# A nanobody interface on a CENP-V/GFA domain-containing protein

The target was a CENP-V/GFA domain-containing protein from Hyphomicrobiales, possibly a single domain of it: MTMKKGKCLCGYIVFEVQANPIYMVNCFCRDCQIVSGSQFYGAYGVTLNSGIKNLSNEPSSYKVISDSGRENTRKFCPKCGSRVWAEIPDLNLASVSGFALEDRSHFKPTINYHIKQAPKWCLIDKKMTSYEEQEVLATDQSD

The starting binder was a 113-residue nanobody: QVQLQESGGGLVQAGGSLRLSCAASGNSISNEIMGWYRQAPGKEREFVAAILIADLTNYADSVKGRFTISRDNAKNTVYLQMNSLKPEDTAVYYCASLSRPYWGQGTQVTVSS

Backbone model:
């Protein structure tokens, strides 16, 4: 059993990851750059229905719905704005911000997505597997 | 542009096995998130399984331990191995590309008691 605490910057949102990660990736697409305010969004993916538990106040939501009705709901703190996770029920996924984990040593991404969209000044670790053009991970998909 | 074609459905007795195939054309699926969904008459489409980057997998609780999703990149094909089938597994099964939701036509699976 691998339970891991996470929180927003101000501590208003506290949650627990209750499953092993399905994936740990850095997504460099433009949507991920915007939502993170950074070069990439660090995604720690777990099963939605059993892999994450909110322990505190309710986060704010921003939902995007695709043509087929597929939901992607971004969760963030209403007080400090920190993104904490996203929910994609159609995939049974919660994409947790890897940097919201209190012990960040648990976020060990080995894959970079969409490095073609990375700013040219970024240094991409050559030891990581990198993909030039990949579909946006469902956790950060914007339709 | 990905086109998806499912096959391998049919009639099977409870406890039996089937393997569904999803052949993709257009683009490589080696770096795609691919999934299987099912829809029984009068019900909403539900998640069955997904295969992610590095062939990591996620399953609905109702099929975990019985179903296995896999991928053959050389054949550009995704599979769903369904073992220990139950009558409640009866549905039309759809393959999908999850990053841009492209759907196949579906293949019928019928499990008789």
């Amino acid at each position: 059993m691998t339970m891991k605490k996470g929180k927003c910057l101000c501590g208003y949102i506290v949650f627990e990851v209750q499953a092993n990660p399905i994936y740990m990736v850095n997504c460099f697409c433009r949507d991920c750059q915007i939502v993170s305010g950074s070069q990439f969004y660090g995604a720690y993916g777990v099963t939605l229905n059993s892999g994450i538990k909110n322990l505190s106040n309710e986060p704010s939501s921003y939902k995007v719905i695709s043509d087929s009705g597929r939901e992607n709901t971004r969760k963030f703190c209403p007080k400090c704005g920190s993104r904490v996770w996203a929910e994609i029920p159609d995939l049974n996924l919660a994409s947790v911000s890897g940097f919201a984990l209190e012990d960040r040593s648990h976020f060990k991404p080995t894959i970079n997505y969409h490095i073609k969209q990375a700013p040219k000044w970024c240094l991409i670790d050559k030891k990581m597997t990198s993909y030039e053009e990949q579909e946006v991970l469902a956790t950060d998909q914007s339709d | 542009q990905v086109q998806l074609q499912e096959s391998g459905g049919g009639l099977v007795q409870a406890g039996g096995s089937l393997r569904l195939s999803c052949a993709a054309s257009g683009n490589s699926i080696s770096n795609e998130i691919m999934g299987w969904y099912r829809q029984a008459p009068g019900k909403e489409r539900e998640f069955v399984a997904a295969i992610l980057i590095a062939d990591l997998t996620n399953y609905a609780d109702s099929v975990k331990g019985r179903f296995t999703i896999s991928r053959d990149n050389a054949k550009n094909t995704v599979y769903l191995q369904m073992n220990s089938l139950k009558p409640e597994d009866t549905a039309v099964y759809y393959c999908a590309s999850l990053s841009r939701p492209y759907w196949g036509q579906g293949t019928q699976v019928t499990v008789s008691s």

The site combined strand residues of the target (I22, Y23, Y113, Y131) with loops carrying D90, L91 and Q134. In the binder's CDR2, L52 and L56 lay against target Y23, I53 met Y113 and Y131, and N58 hydrogen-bonded to the backbone of L91 and N92. Binder Y37, F47 and L98 gathered around target D90 to N92, while CDR1 reached Q134 through N31.

Numbering runs sequentially along each chain and follows no antibody scheme. All structures and binding changes were computed, not measured. Each variant was built on, and compared with, the best design so far, called the working design.

## CDR2 and CDR3 at the target's 90s loop and Y23

With N58K and S99G together in the binder, predicted binding worsened. N58 had packed on target I22 alongside its backbone hydrogen bonds, whereas S99 had no steady partner. The variant could not be placed reliably. A long lysine may have fitted poorly at 58, but the mutations were not separated.

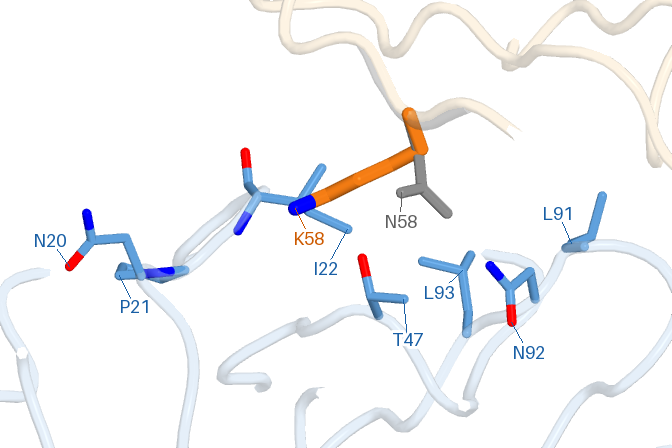
N58K overlaid on the earlier pose near target I22, L91 and N92, with the old side chain gray, the new one orange and target residues blue. Dashes in these pictures mark polar contacts in a single prediction; the text goes by what most predictions agree on, which may be fewer bonds.

For L56F, the computed affinity went down. The leucine had rested on target Y23, and although phenylalanine can pair well with a tyrosine ring, no dependable pose emerged to explain the loss.

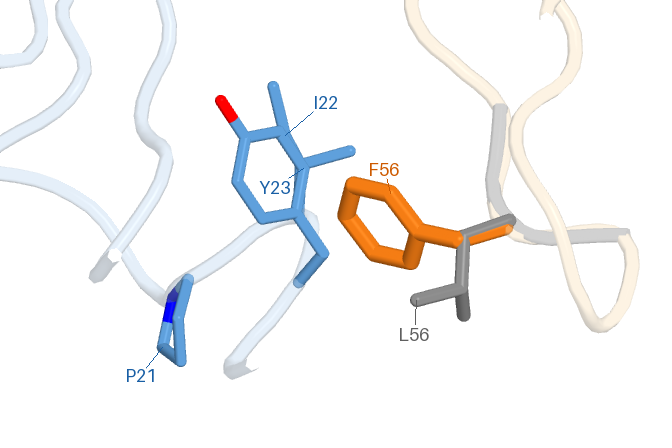
L56F overlaid on the earlier pose beside target P21, I22 and Y23.

The L98R variant was predicted to bind the target less well. It replaced a nonpolar contact on target L91 with a long, charged side chain whose contacts remained uncertain. The starting sequence stayed the working design.

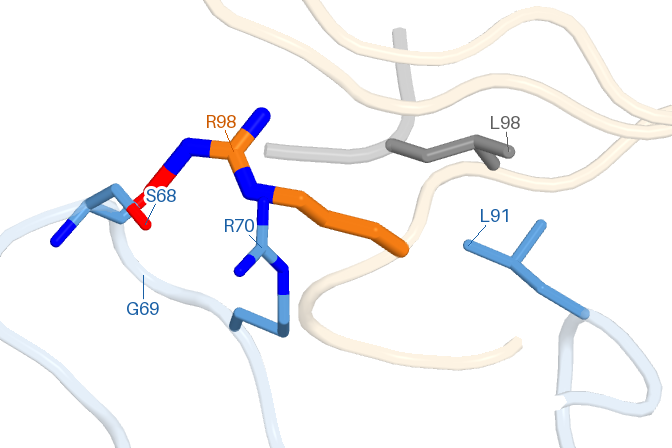
L98R with target S68, G69, R70 and L91.

When the binder took on P101N, the modelled result was an improvement in binding. The proline had only grazed target S68 and R70, whereas the asparagine packed against S68, and the pose shifted. Removing proline's backbone constraint may have let CDR3 settle differently. P101N entered the working design.

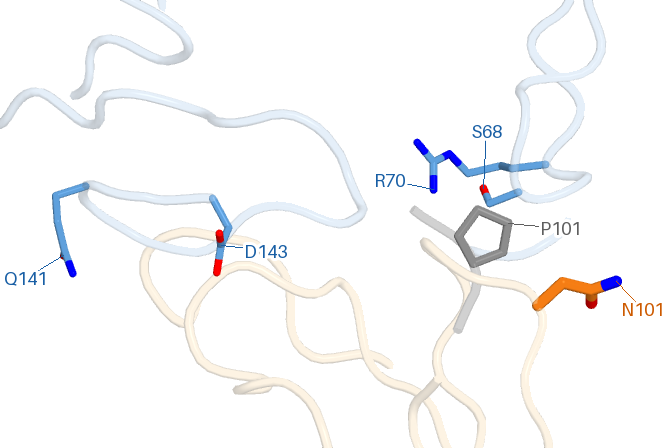
P101N with target S68, R70, Q141 and D143.

## Binder positions 57 to 59 and the CDR3 loop

N58F gave what was expected to be a far poorer binder than the working design. The asparagine had sat against target I22 and L93 while bonding to the L91 and N92 backbone. A phenyl ring could not make those bonds and was probably too bulky, and the variant had no trustworthy pose.

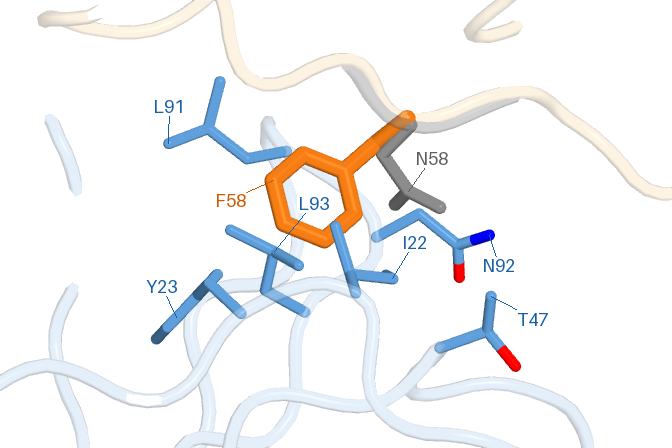
N58F overlaid on the earlier pose among target I22, L91, N92 and L93.

After Y59D, predicted binding held steady. The tyrosine had only brushed target N92, and the aspartate was similarly marginal to T47 and N92, suggesting that this side chain contributed little. It was not kept.

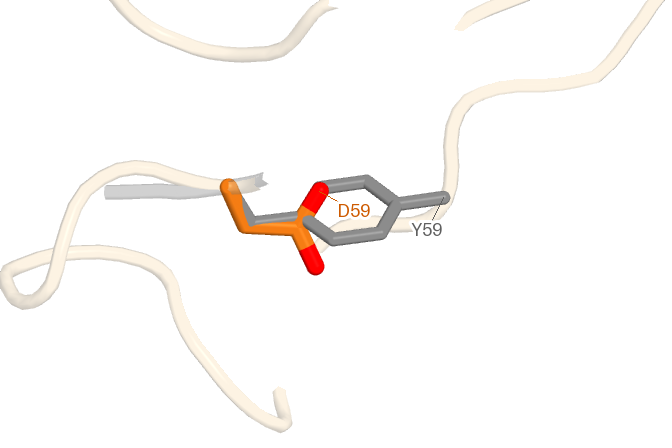
Y59D, with no target residue close enough to be drawn.

For T57Y with S99H, the computed affinity fell. Binder T57 had lain at the fringe of target I22, and the backbone of S99 now hydrogen-bonded to target S68. Both replacements added bulk, but without a reliable pose the loss could not be assigned to either.

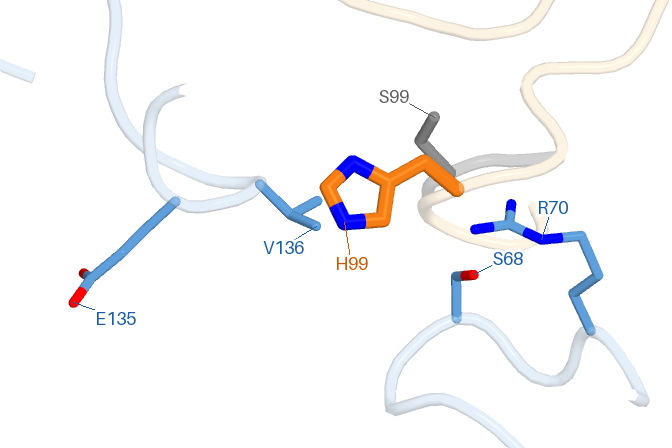
S99H overlaid on the earlier pose near target S68, R70, E135 and V136.

L98R, now made alongside N101, was predicted to bind better. The leucine had packed on target L91 and bonded through its backbone to S68. Arginine kept these contacts, formed a salt bridge with D90, packed on D90 and R70, and added hydrogen bonds to R70 and the S68 backbone. Binder Y37 gained packing and a hydrogen bond on D90, although L52 lost target L91 and L56 lost I111.

Only P101N distinguished this variant from the earlier L98R, so the shifted pose probably let the arginine reach the acidic D90. L98R was carried forward.

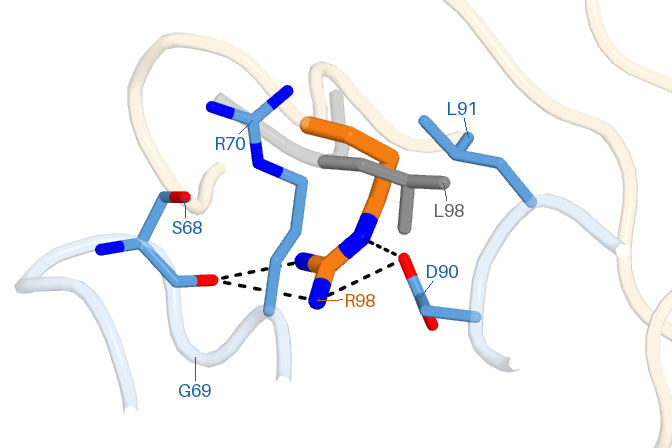
L98R with target S68, G69, R70, D90 and L91.

Were the binder to take on N58Y, the prediction was a large loss of binding. The asparagine's bonds to the backbone of target L91 and N92 were again at stake, and no convincing pose was found. Adding a hydroxyl to the ring evidently did not help, consistent with a shortage of room.

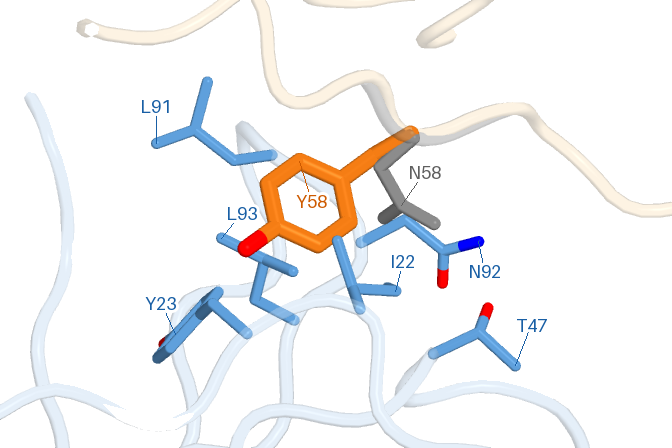
N58Y overlaid on the earlier pose among target I22, L91, N92 and L93.

## CDR1, position 53 and the target's C-terminal region

I33D with I53L was modelled as a poorer binder than the working design. D33 still lay against target L91, putting a charge where isoleucine had offered a nonpolar match. L53 still packed on target Y113 and Y131 but lacked the backbone hydrogen bond to Y113. Binder L52 regained L91, while Y37 lost its hydrogen bond to D90 and R98 its packing there. Either mutation could have been responsible.

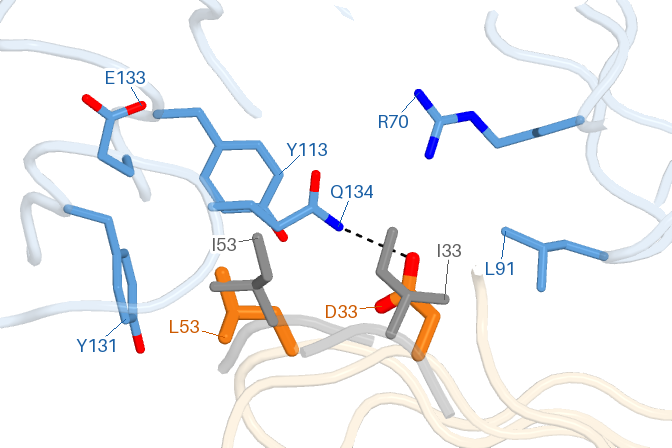
I53L and I33D with target R70, L91, Y113, Y131 and Q134.

With N31H, predicted binding was essentially unchanged. Binder N31 by then only skimmed target Y131, E133, V136 and L137, and histidine was just as loosely associated with E135, V136 and D140. It was left out.

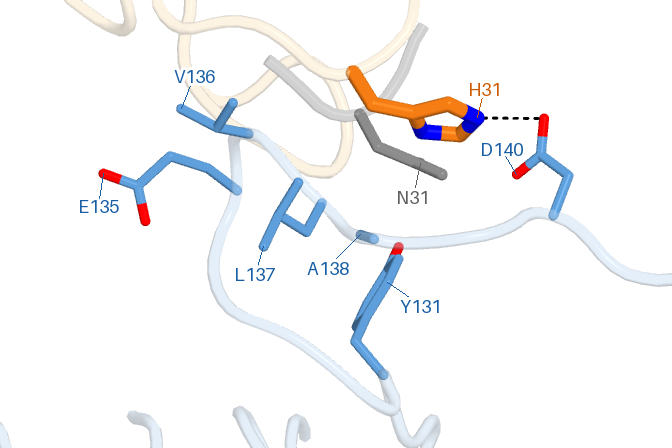
N31H with target Y131, E135, V136, L137 and D140.

For S28H, the computed affinity stayed flat. Neither serine nor histidine held a lasting contact with the target, and the working design kept its serine.

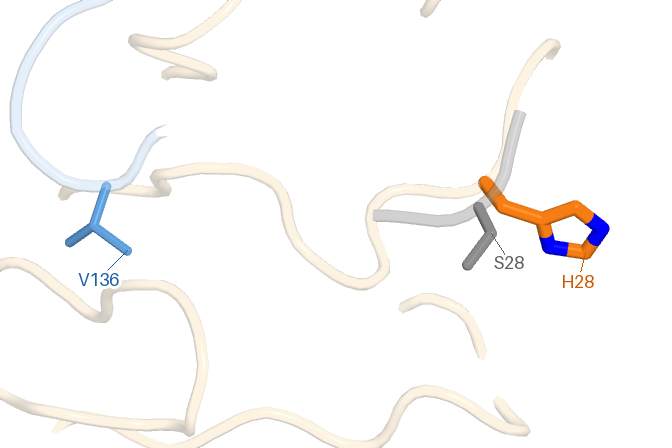
S28H with target V136.

The variant combining S30N and N58Y was predicted to bind far worse and could not be placed with confidence. Binder S30 had scarcely reached target V136, whereas N58 had bonded to the L91 and N92 backbone. N58Y alone had produced a large loss, making it the likely cause.

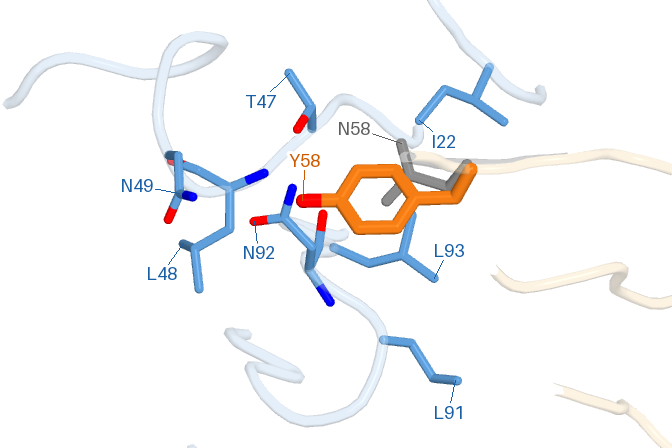
N58Y overlaid on the earlier pose near target I22, T47, L91, N92 and L93.

Taking on E32L and I53P brought no appreciable change in modelled binding. Position 32 went from no stable contact to grazing target E135. P53 kept the backbone bond and packing on target Y113 but exchanged Y131 for Q134. Binder N31 gained packing on Q134, and the N31 and I33 backbones bonded to E135, while Y37 lost packing and a hydrogen bond on D90. These changes may have cancelled out, and the pair was not adopted.

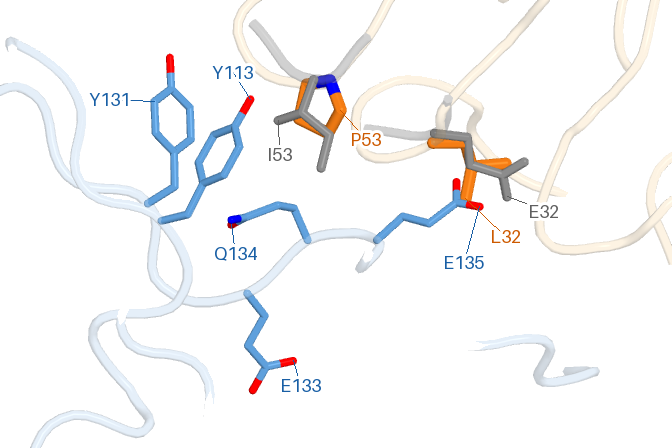
I53P and E32L with target Y113, Y131, E133, Q134 and E135.

## CDR2 on the target's strands

I53V with L56F was expected to bind better than the working design. V53 stayed on target Y113 and Y131 and added Q134, though it lost the backbone bond to Y113. Where L56 had met only target Y23, F56 spread across I22, Y23 and I111, a nonpolar patch plausibly suited to a broad ring. Since L56F alone had fared worse in the starting design, any benefit probably depended on V53, the altered CDR3, or both. Both mutations were carried forward.

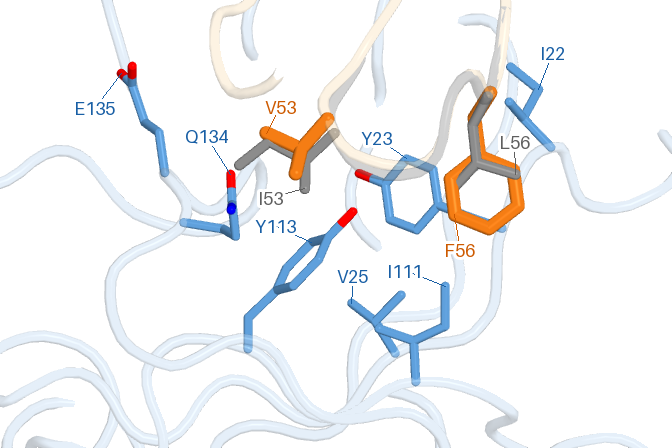
I53V and L56F with target I22, Y23, V25, I111, Y113 and Q134.

With V53P and N58S, predicted binding improved. P53 restored the backbone bond to target Y113 and packed on Y113 and Q134, giving up Y131. S58 kept the bond to the L91 backbone and the packing on L93, but not the asparagine's contacts with I22 and N92. Binder F47 gained target D90, and A54 gained I111. A smaller polar residue beside a more rigid loop may have seated CDR2 better, although neither mutation was isolated. Both joined the working design.

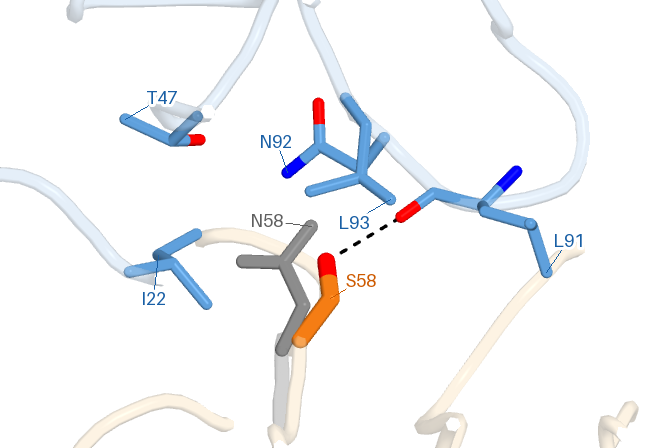
N58S with target I22, T47, L91, N92 and L93.

For Y59F, the computed affinity was about level. Both residues bonded to target N92 through their own backbone, so the hydroxyl appeared dispensable. The working design retained Y59.

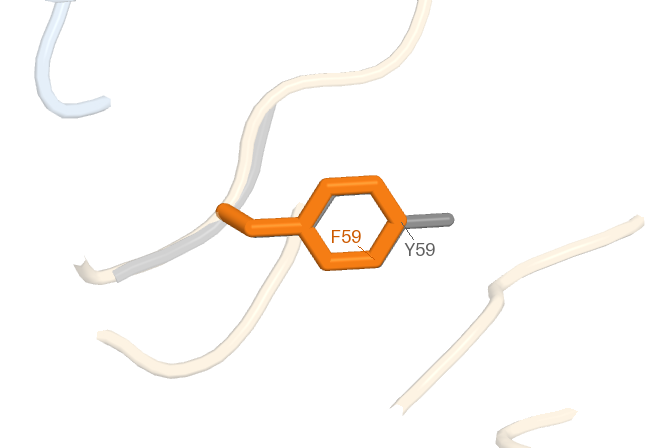
Y59F, with no target residue close enough to be drawn.

## The assembled interface

The best design overall carried I53P, L56F, N58S, L98R and P101N. It was predicted to bind far better than the start, with a confidently modelled interface.

Its sequence was: QVQLQESGGGLVQAGGSLRLSCAASGNSISNEIMGWYRQAPGKEREFVAAILPADFTSYADSVKGRFTISRDNAKNTVYLQMNSLKPEDTAVYYCASRSRNYWGQGTQVTVSS

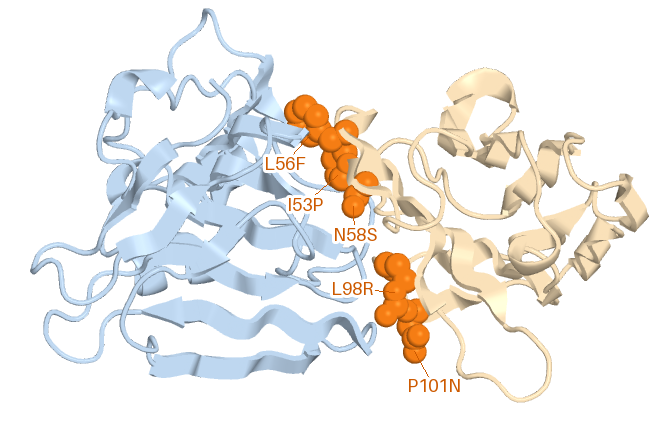
The whole final complex, with the target pale blue, the binder pale orange and side chains that differ from the start shown as orange spheres.

## What the target wanted from a binder

The predictions favored nonpolar CDR2 side chains over the target's strands. Binder F56 covered I22, Y23, V25 and I111, L52 met Y23, and A54 met I111 and Y131. A compact residue at 53, valine or proline, lay against Y113 and Q134. These choices were supported only in combination.

At the target's 90s loop, the predictions favored a small hydrogen-bonding residue, serine or asparagine, at binder position 58. Binder I33 and F47 supplied nonpolar contact with L91, and Y37 bonded to the D90 backbone. Arginine at 98 paired with D90 and reached S68 and R70, but was favored only once asparagine had replaced proline at 101. The substitutions tried at 28, 31 and 59 made little predicted difference.

The clearest thing to avoid was an aromatic ring at 58. Lysine at 58, D33 with L53, and Y57 with H99 were also disfavored, though only as parts of double mutants. F56 and R98 each lowered predicted binding when placed alone in the starting sequence, so neither should be transferred without its surrounding residues.